# Editing a nanobody against a Synechococcus glyoxalase-like protein

The target is a glyoxalase-like domain-containing protein from an unclassified Synechococcus, possibly just one domain of it.

Target sequence: MDALDHLCLQVEDDPELQRHFYLANTPEQIVGLSLDLGILIEAEDFRALLRSGSTERWYVRGGDQTNPITHLKRVFRV

Starting nanobody, numbered sequentially along the chain: QVQLQESGGGLVQAGGSLRLSCAASGTTVSTRTMGWYRQAPGKEREFVATILSNGIILYADSVKGRFTISRDNAKNTVYLQMNSLKPEDTAVYYCAVLRLGSLSPGYWGQGTQVTVSS

Backbone model:
């Protein structure tokens, strides 16, 4: 399970993290949240994961407005 | 025993400014994720701002651009600078220490009242 999967699972599981996550609008803010959770990843690694096909599983789980992948693609401009 | 003491609240006219302080003991603000929350009469406590342990900052949309969270590690104190205050900002403001590994508040201060008159 990669860092993207870890972050998205925690966002779905934790309402307070979810609030902070959707308020984060810059790559630095998302990376900062991830590091505070112990998920060691940098912005370019996030972009690489978001460009890969691994994101397809998340489109089924959340719907458009609450889908963590949709938000991450917007923030990272992928 | 973590203790948080807020101060700096008061009555201010709309458009004015206040600076809230949160003096901490039993923990070190430079290594903890700290937050400000507020509770208006008849409402649930709502998120205002967080400064993460690594220094990254997040704000609620309703205060972004008007409020600034900061910390002074030498004084073990977290601040909330509130500018362009509106009557809608009237609330009791609470400082919190968030739990490591999550962003859930673990310890709360007693609160300080902010009243913004029109």

All the structures and binding outcomes here are computed predictions, and none comes from an assay.

Step 1. S53D/Y59M changed two residues in the nanobody's CDR2 loop. Ser53 had hydrogen-bonded to target Asp36 through both backbone and side chain, while Tyr59 only brushed target Leu23. Judged against the starting design, the variant's predicted hold was far looser, with no dependable pose. Placing one carboxylate beside another was a plausible cause, though the paired edits left that unproven.

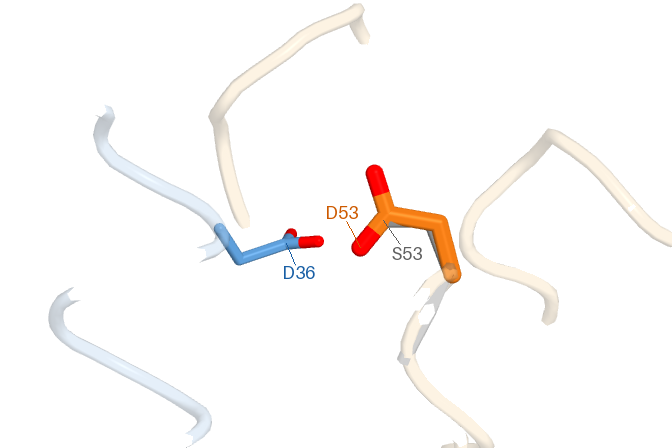
S53D laid onto the earlier pose near target Asp36, with the old side chain gray, the new one orange and target residues blue. Each close-up shows one of several predicted models, with close polar atoms joined by dashes; the text follows the consensus of the predictions, so the two can differ.

Step 2. T50W/L98M/L103I reached into CDR2 and CDR3. Thr50 had hydrogen-bonded to and rested against target His20, Leu98 had grazed that histidine, and Leu103 had packed against it and target Leu17. Per the model, the trio probably lowered affinity sharply. No reliable complex emerged. Tryptophan may have been too bulky for threonine's place, but all three edits disturbed the surroundings of His20.

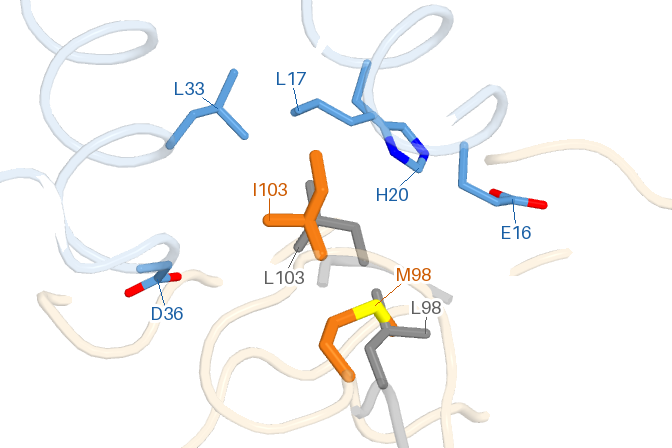
L103I and L98M with target Glu16, Leu17, His20, Leu33 and Asp36.

Step 3. L52E/S53N replaced Leu52, which lay against Gly32, Leu33 and Asp36 on a target helix, and Ser53, a hydrogen-bond partner of Asp36. If tested, this variant would be expected to finish far behind the starting design. The model could not place it with any certainty. Glutamate may have been a poor match for a partly greasy patch that already carried a negative charge.

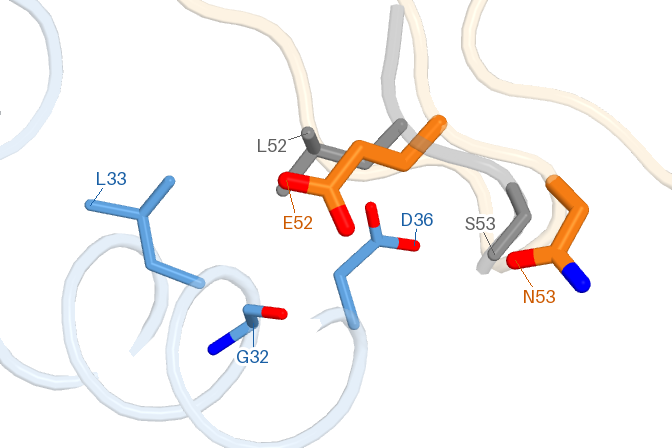
L52E and S53N laid onto the earlier pose beside target Gly32, Leu33 and Asp36.

Step 4. T33K/T50I/S104Y edited all three CDR loops. Thr33 had hydrogen-bonded to target Asp36 and Thr50 to target His20, while Ser104 sat at the fringe near target Asp14 and Glu16. The computed grip was much weaker than the starting design's, and the pose was unresolved. Lysine might seem a natural partner for aspartate, but losing two short hydrogen-bonding side chains may have outweighed any attraction.

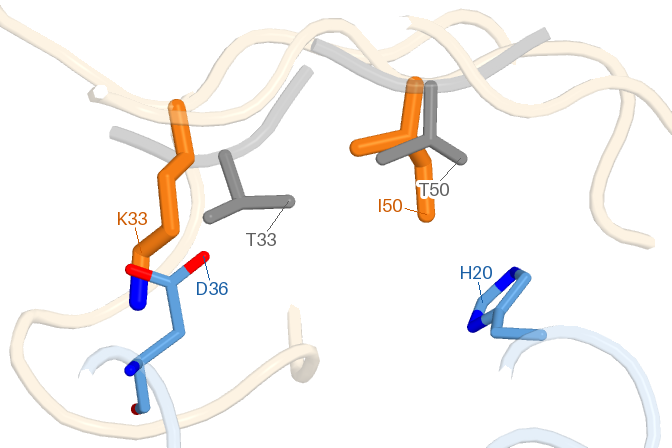
T33K and T50I with target His20 and Asp36.

Step 5. I56N/G101F altered Ile56 in CDR2, which leaned on target Gln29, and Gly101 in CDR3, which lightly met target Gln10, Asp36 and Leu37. The model suggested a steep fall in affinity and offered no trustworthy arrangement. Asparagine offered less nonpolar surface, and phenylalanine might have crowded or stiffened CDR3. Either could have been responsible.

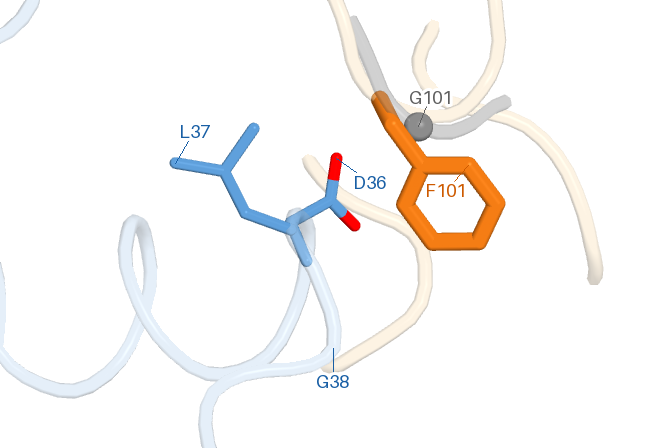
G101F laid onto the earlier pose near target Asp36, Leu37 and Gly38.

Step 6. I56Y changed only the isoleucine resting on target Gln29. In a test, it would be expected to trail the starting design. The tyrosine packed against target Glu28 instead, and the nanobody's Asn54 lost its hydrogen bond to the backbone of target Gly32. The larger ring appeared to shift this stretch of CDR2 into a less favorable fit.

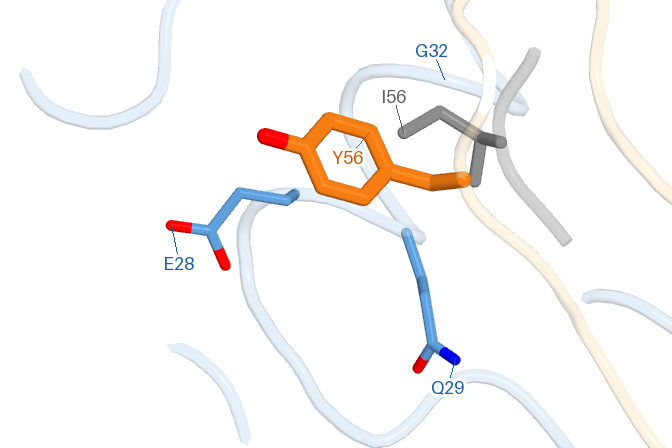
I56Y with target Glu28, Gln29 and Gly32.

Step 7. T50I, now on its own, replaced the threonine that both bonded to and packed against target His20. The predicted hold was looser than the starting design's. Isoleucine kept the packing but had no hydroxyl for the bond. The nanobody's Leu103 also moved from target Leu17 and His20 to Leu33 and Leu37, and its Asn54 let go of target Gly32. Since both side chains are beta-branched, the result suggested that threonine's hydroxyl helped position the interface.

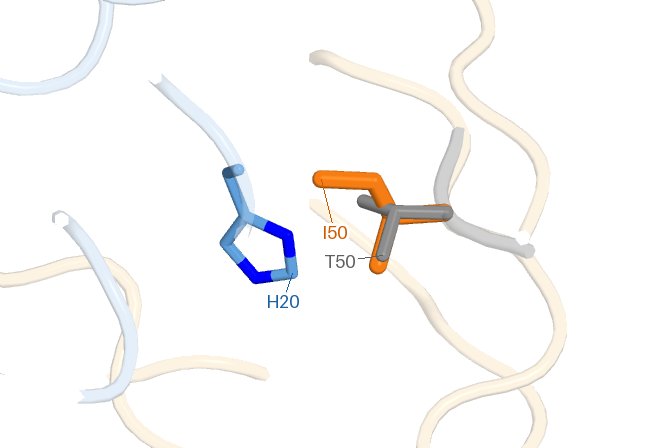
T50I beside target His20.

Step 8. S53Y/L58I/S102N replaced Ser53, bonded to target Asp36; Leu58, nestled among target His20, Ala24, Gln29 and Leu33; and Ser102, in slight contact with target Asp14 and Leu37. By the model's estimate, affinity probably dropped a long way, and no convincing pose remained. A tyrosine ring could have overfilled serine's spot, although the edits could not be judged separately.

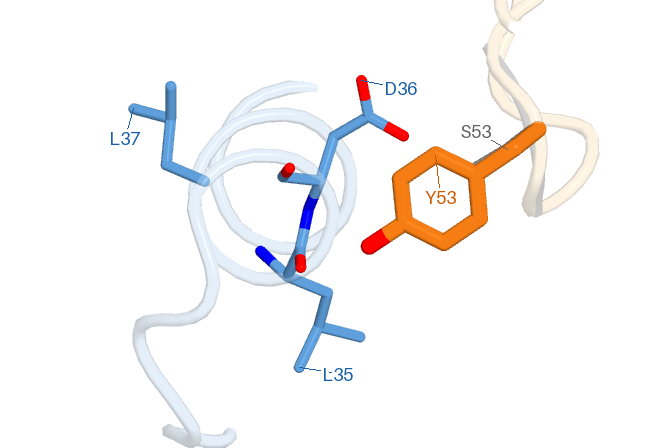
S53Y laid onto the earlier pose near target Leu35, Asp36 and Leu37.

Step 9. L52Y/I56L/L58Q changed three nonpolar CDR2 residues. Leu52 had covered target Gly32, Leu33 and Asp36, Ile56 had met target Gln29, and Leu58 had spanned target His20, Ala24, Gln29 and Leu33. At the bench, this variant would be predicted to lag far behind the starting design. Its placement was uncertain. Extra bulk at 52 and a polar amide at 58 may both have spoiled the packing around target Leu33.

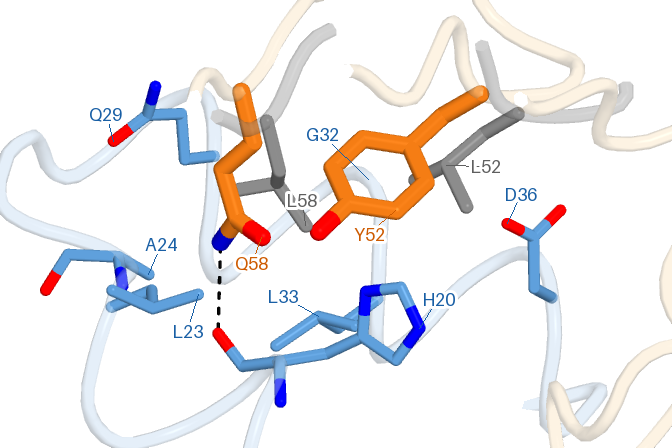
L58Q and L52Y with target His20, Leu23, Ala24, Gln29, Gly32, Leu33 and Asp36.

Step 10. T50N/L103N/S104K swapped out Thr50, bonded to target His20; Leu103, packed against target Leu17 and His20; and Ser104, on the edge of target Asp14 and Glu16. The modelled hold was far weaker than the starting design's, with no settled binding mode. Lysine could in principle have paired with those acids, but the asparagines probably sacrificed nonpolar packing and may have missed threonine's bonding geometry.

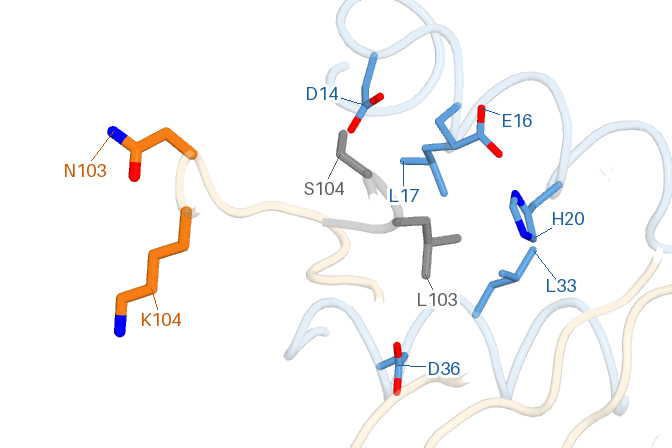
L103N and S104K laid onto the earlier pose near target Asp14, Glu16, Leu17, His20, Leu33 and Asp36.

Step 11. L58I/L103Y edited two leucines that shared target His20. Leu58 also touched target Ala24, Gln29 and Leu33, and Leu103 touched target Leu17. Per the model, the pair probably boosted affinity, and the variant became the current lead. Ile58 packed against target His20, Leu23 and Gln29. Tyr103 spread across target Glu16, Leu17, His20, Leu33, Asp36 and Leu37, hydrogen-bonding to Asp36 and, through its backbone, to Asp14. The nanobody's Ser53 lost its backbone bond to target Asp36. Broader coverage of both helices was a likely benefit, though neither edit was tried alone.

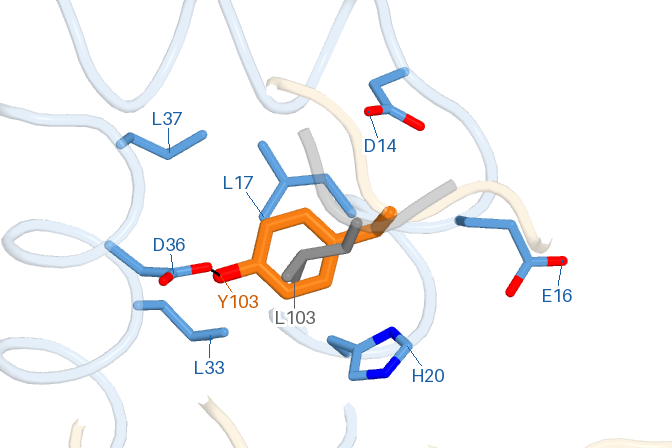
L103Y with target Asp14, Glu16, Leu17, His20, Leu33, Asp36 and Leu37.

Step 12. Y59W enlarged a CDR2 residue that only skimmed target Leu23. If tested, it would be expected to come out ahead of the current lead, so it was carried forward. Trp59 made just glancing contact with target Leu23 and Gln29. Ser53 regained its backbone bond to target Asp36, while Asn54 lost its bond to target Gly32 and Tyr103 its bond to target Asp36. These mixed changes did not clearly explain the gain.

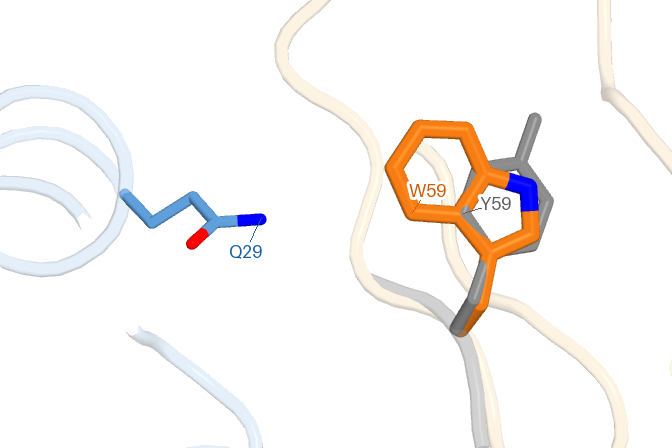
Y59W near target Gln29.

Step 13. I57Q/W59I replaced Ile57, whose backbone bonded to target Gln29, and the peripheral Trp59, near target Leu23 and Gln29. Against the current lead, the predicted hold was neither firmer nor looser, and the edits were not kept. Gln57 preserved the backbone bond, which needs no particular side chain, and Ile59 still brushed target Leu23. Tryptophan therefore did not seem essential at 59.

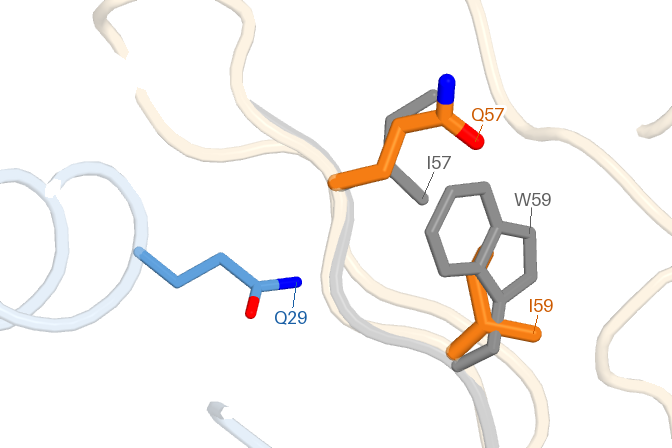
I57Q and W59I near target Gln29.

Step 14. L98F/Y103M/S104Q reworked CDR3. Leu98 had only grazed target His20, and Ser104 target Asp14 and Glu16. Tyr103 had covered target Glu16, Leu17, His20, Leu33 and Leu37, with hydrogen bonds to Asp14 and the Leu33 backbone. The model indicated that affinity probably rose, making this the current lead. Phe98 packed against target His20, Gln104 hydrogen-bonded to target Asp14, and Leu52 regained contact with target Asp36. Met103 kept a smaller footprint on target Leu17, His20 and Leu33. The longer reach at 98 and 104 may have more than repaid tyrosine's lost contacts, but the credit belonged to the set.

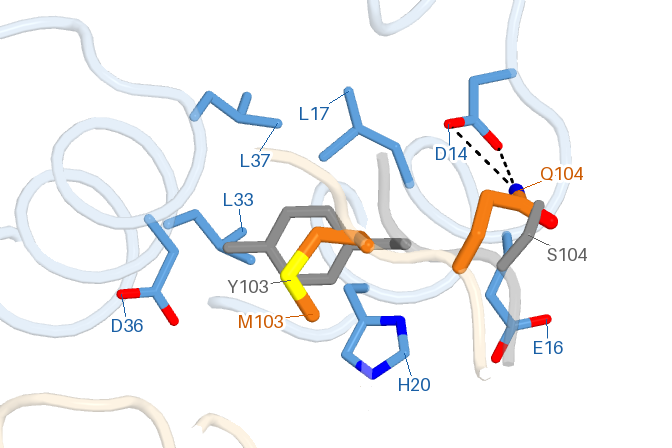
Y103M and S104Q with target Asp14, Glu16, Leu17, His20, Leu33, Asp36 and Leu37.

Step 15. S53D, this time alone, replaced the serine that bonded to target Asp36 through backbone and side chain. In an assay, the variant would be expected to fall far behind the current lead. The model found no credible pose, so this edit was sufficient to upset the predicted complex. Aspartate probably repelled target Asp36 while removing a hydrogen-bond donor, which also fitted step 1.

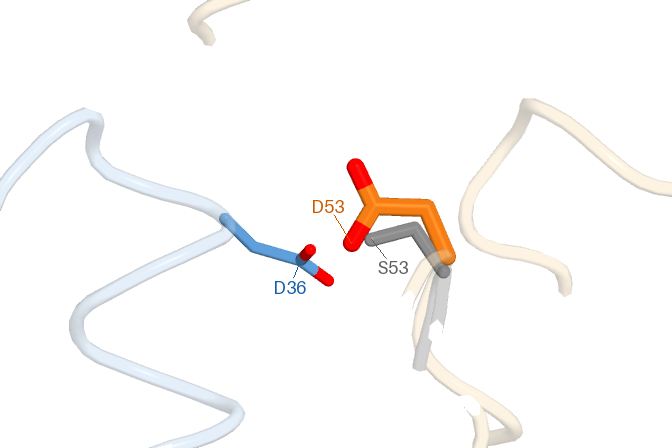
S53D laid onto the earlier pose beside target Asp36.

Step 16. I57L revisited the residue whose backbone bonded to target Gln29. The computed hold was about as firm as the current lead's, and Ile57 stayed. Leucine maintained the same bond, just as glutamine had, suggesting that the side chain here contributed little.

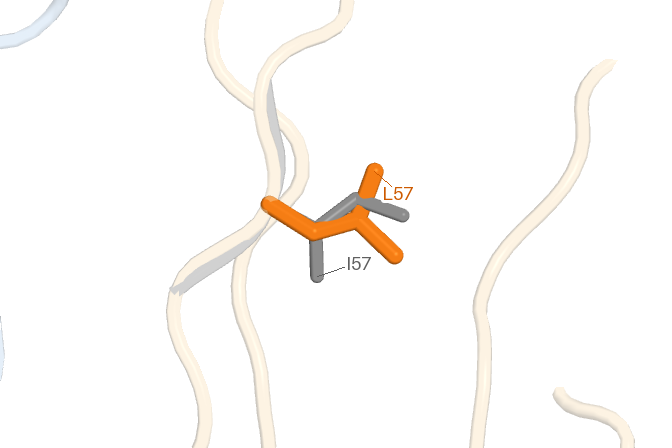
I57L, with no target residue close enough to be drawn.

Step 17. S53T added a methyl group to the serine bonded to target Asp36. According to the model, affinity probably changed little, and serine was retained. Threonine kept both hydrogen bonds and added packing against target Asp36. A small hydroxyl-bearing residue seemed to be what counted, with no evident reward for the extra contact.

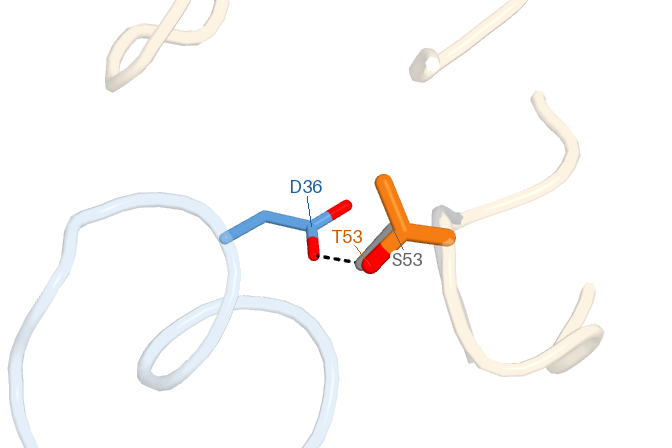
S53T beside target Asp36.

Step 18. T50G/S53N/I58L replaced Thr50, bonded to target His20; Ser53, bonded to target Asp36; and Ile58, packed against target His20, Leu23, Gln29 and Leu33. If tested, the variant would be predicted to finish far behind the current lead. It had no well-defined pose and was dropped. Leucine at 58 had been compatible with the starting complex, so losing both hydroxyls was the likelier cause.

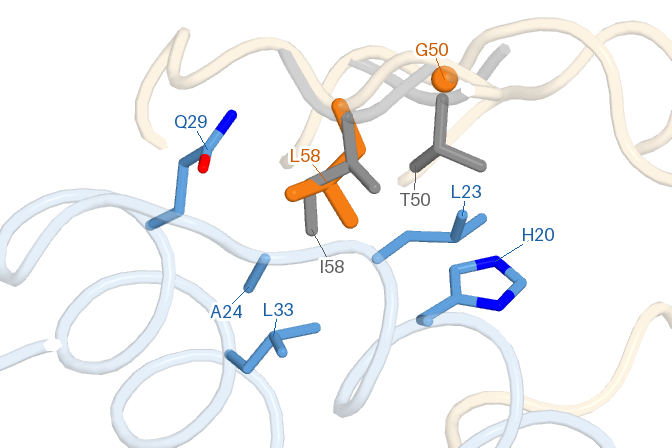
I58L and T50G with target His20, Leu23, Ala24, Gln29 and Leu33.

The best design overall came from step 14 and carried L58I/Y59W/L98F/Y103M/S104Q. It was predicted to bind far better than the starting nanobody, with a well-defined modelled interface.

Final sequence: QVQLQESGGGLVQAGGSLRLSCAASGTTVSTRTMGWYRQAPGKEREFVATILSNGIIIWADSVKGRFTISRDNAKNTVYLQMNSLKPEDTAVYYCAVFRLGSMQPGYWGQGTQVTVSS

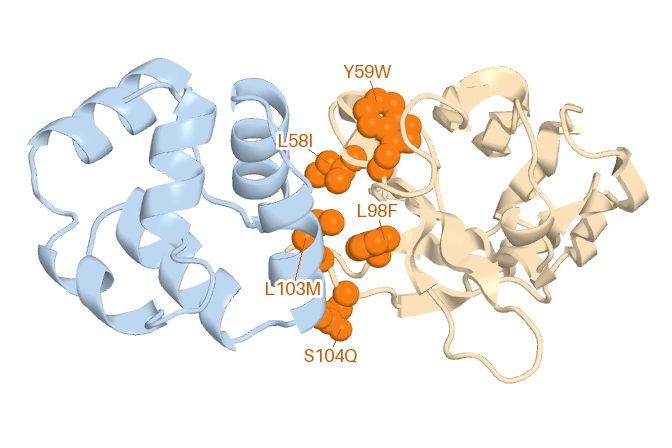
The whole final complex, with the target pale blue, the nanobody pale orange and side chains that differ from the start as orange spheres.

For this target, the predictions favor nonpolar packing across two helices, positioned by short polar side chains. Target His20 is the hub, surrounded by the nanobody's Phe47, Thr50, Ile58, Phe98 and Met103. Position 50 is best left as threonine. Target Asp36 suits small hydroxyl donors: threonine at nanobody position 33, and serine or threonine at 53.

Around target Leu33, the favored nanobody has leucine at 52, isoleucine at 58 and a long, largely nonpolar residue such as methionine or tyrosine at 103, though the evidence comes from combined edits. Isoleucine at 56 covers target Glu28 and Gln29, while framework Tyr37 and CDR3 Gln104 supply hydrogen bonds to target Glu16 and Asp14. Position 57 works through its backbone and tolerates different side chains, and 59 remains peripheral.

The predictions argue most clearly against an acid at nanobody position 53, losing the hydroxyl at 50 and putting tyrosine at 56. Polar replacements at 52, 58 and 103 also look risky, although they were only tried alongside other edits.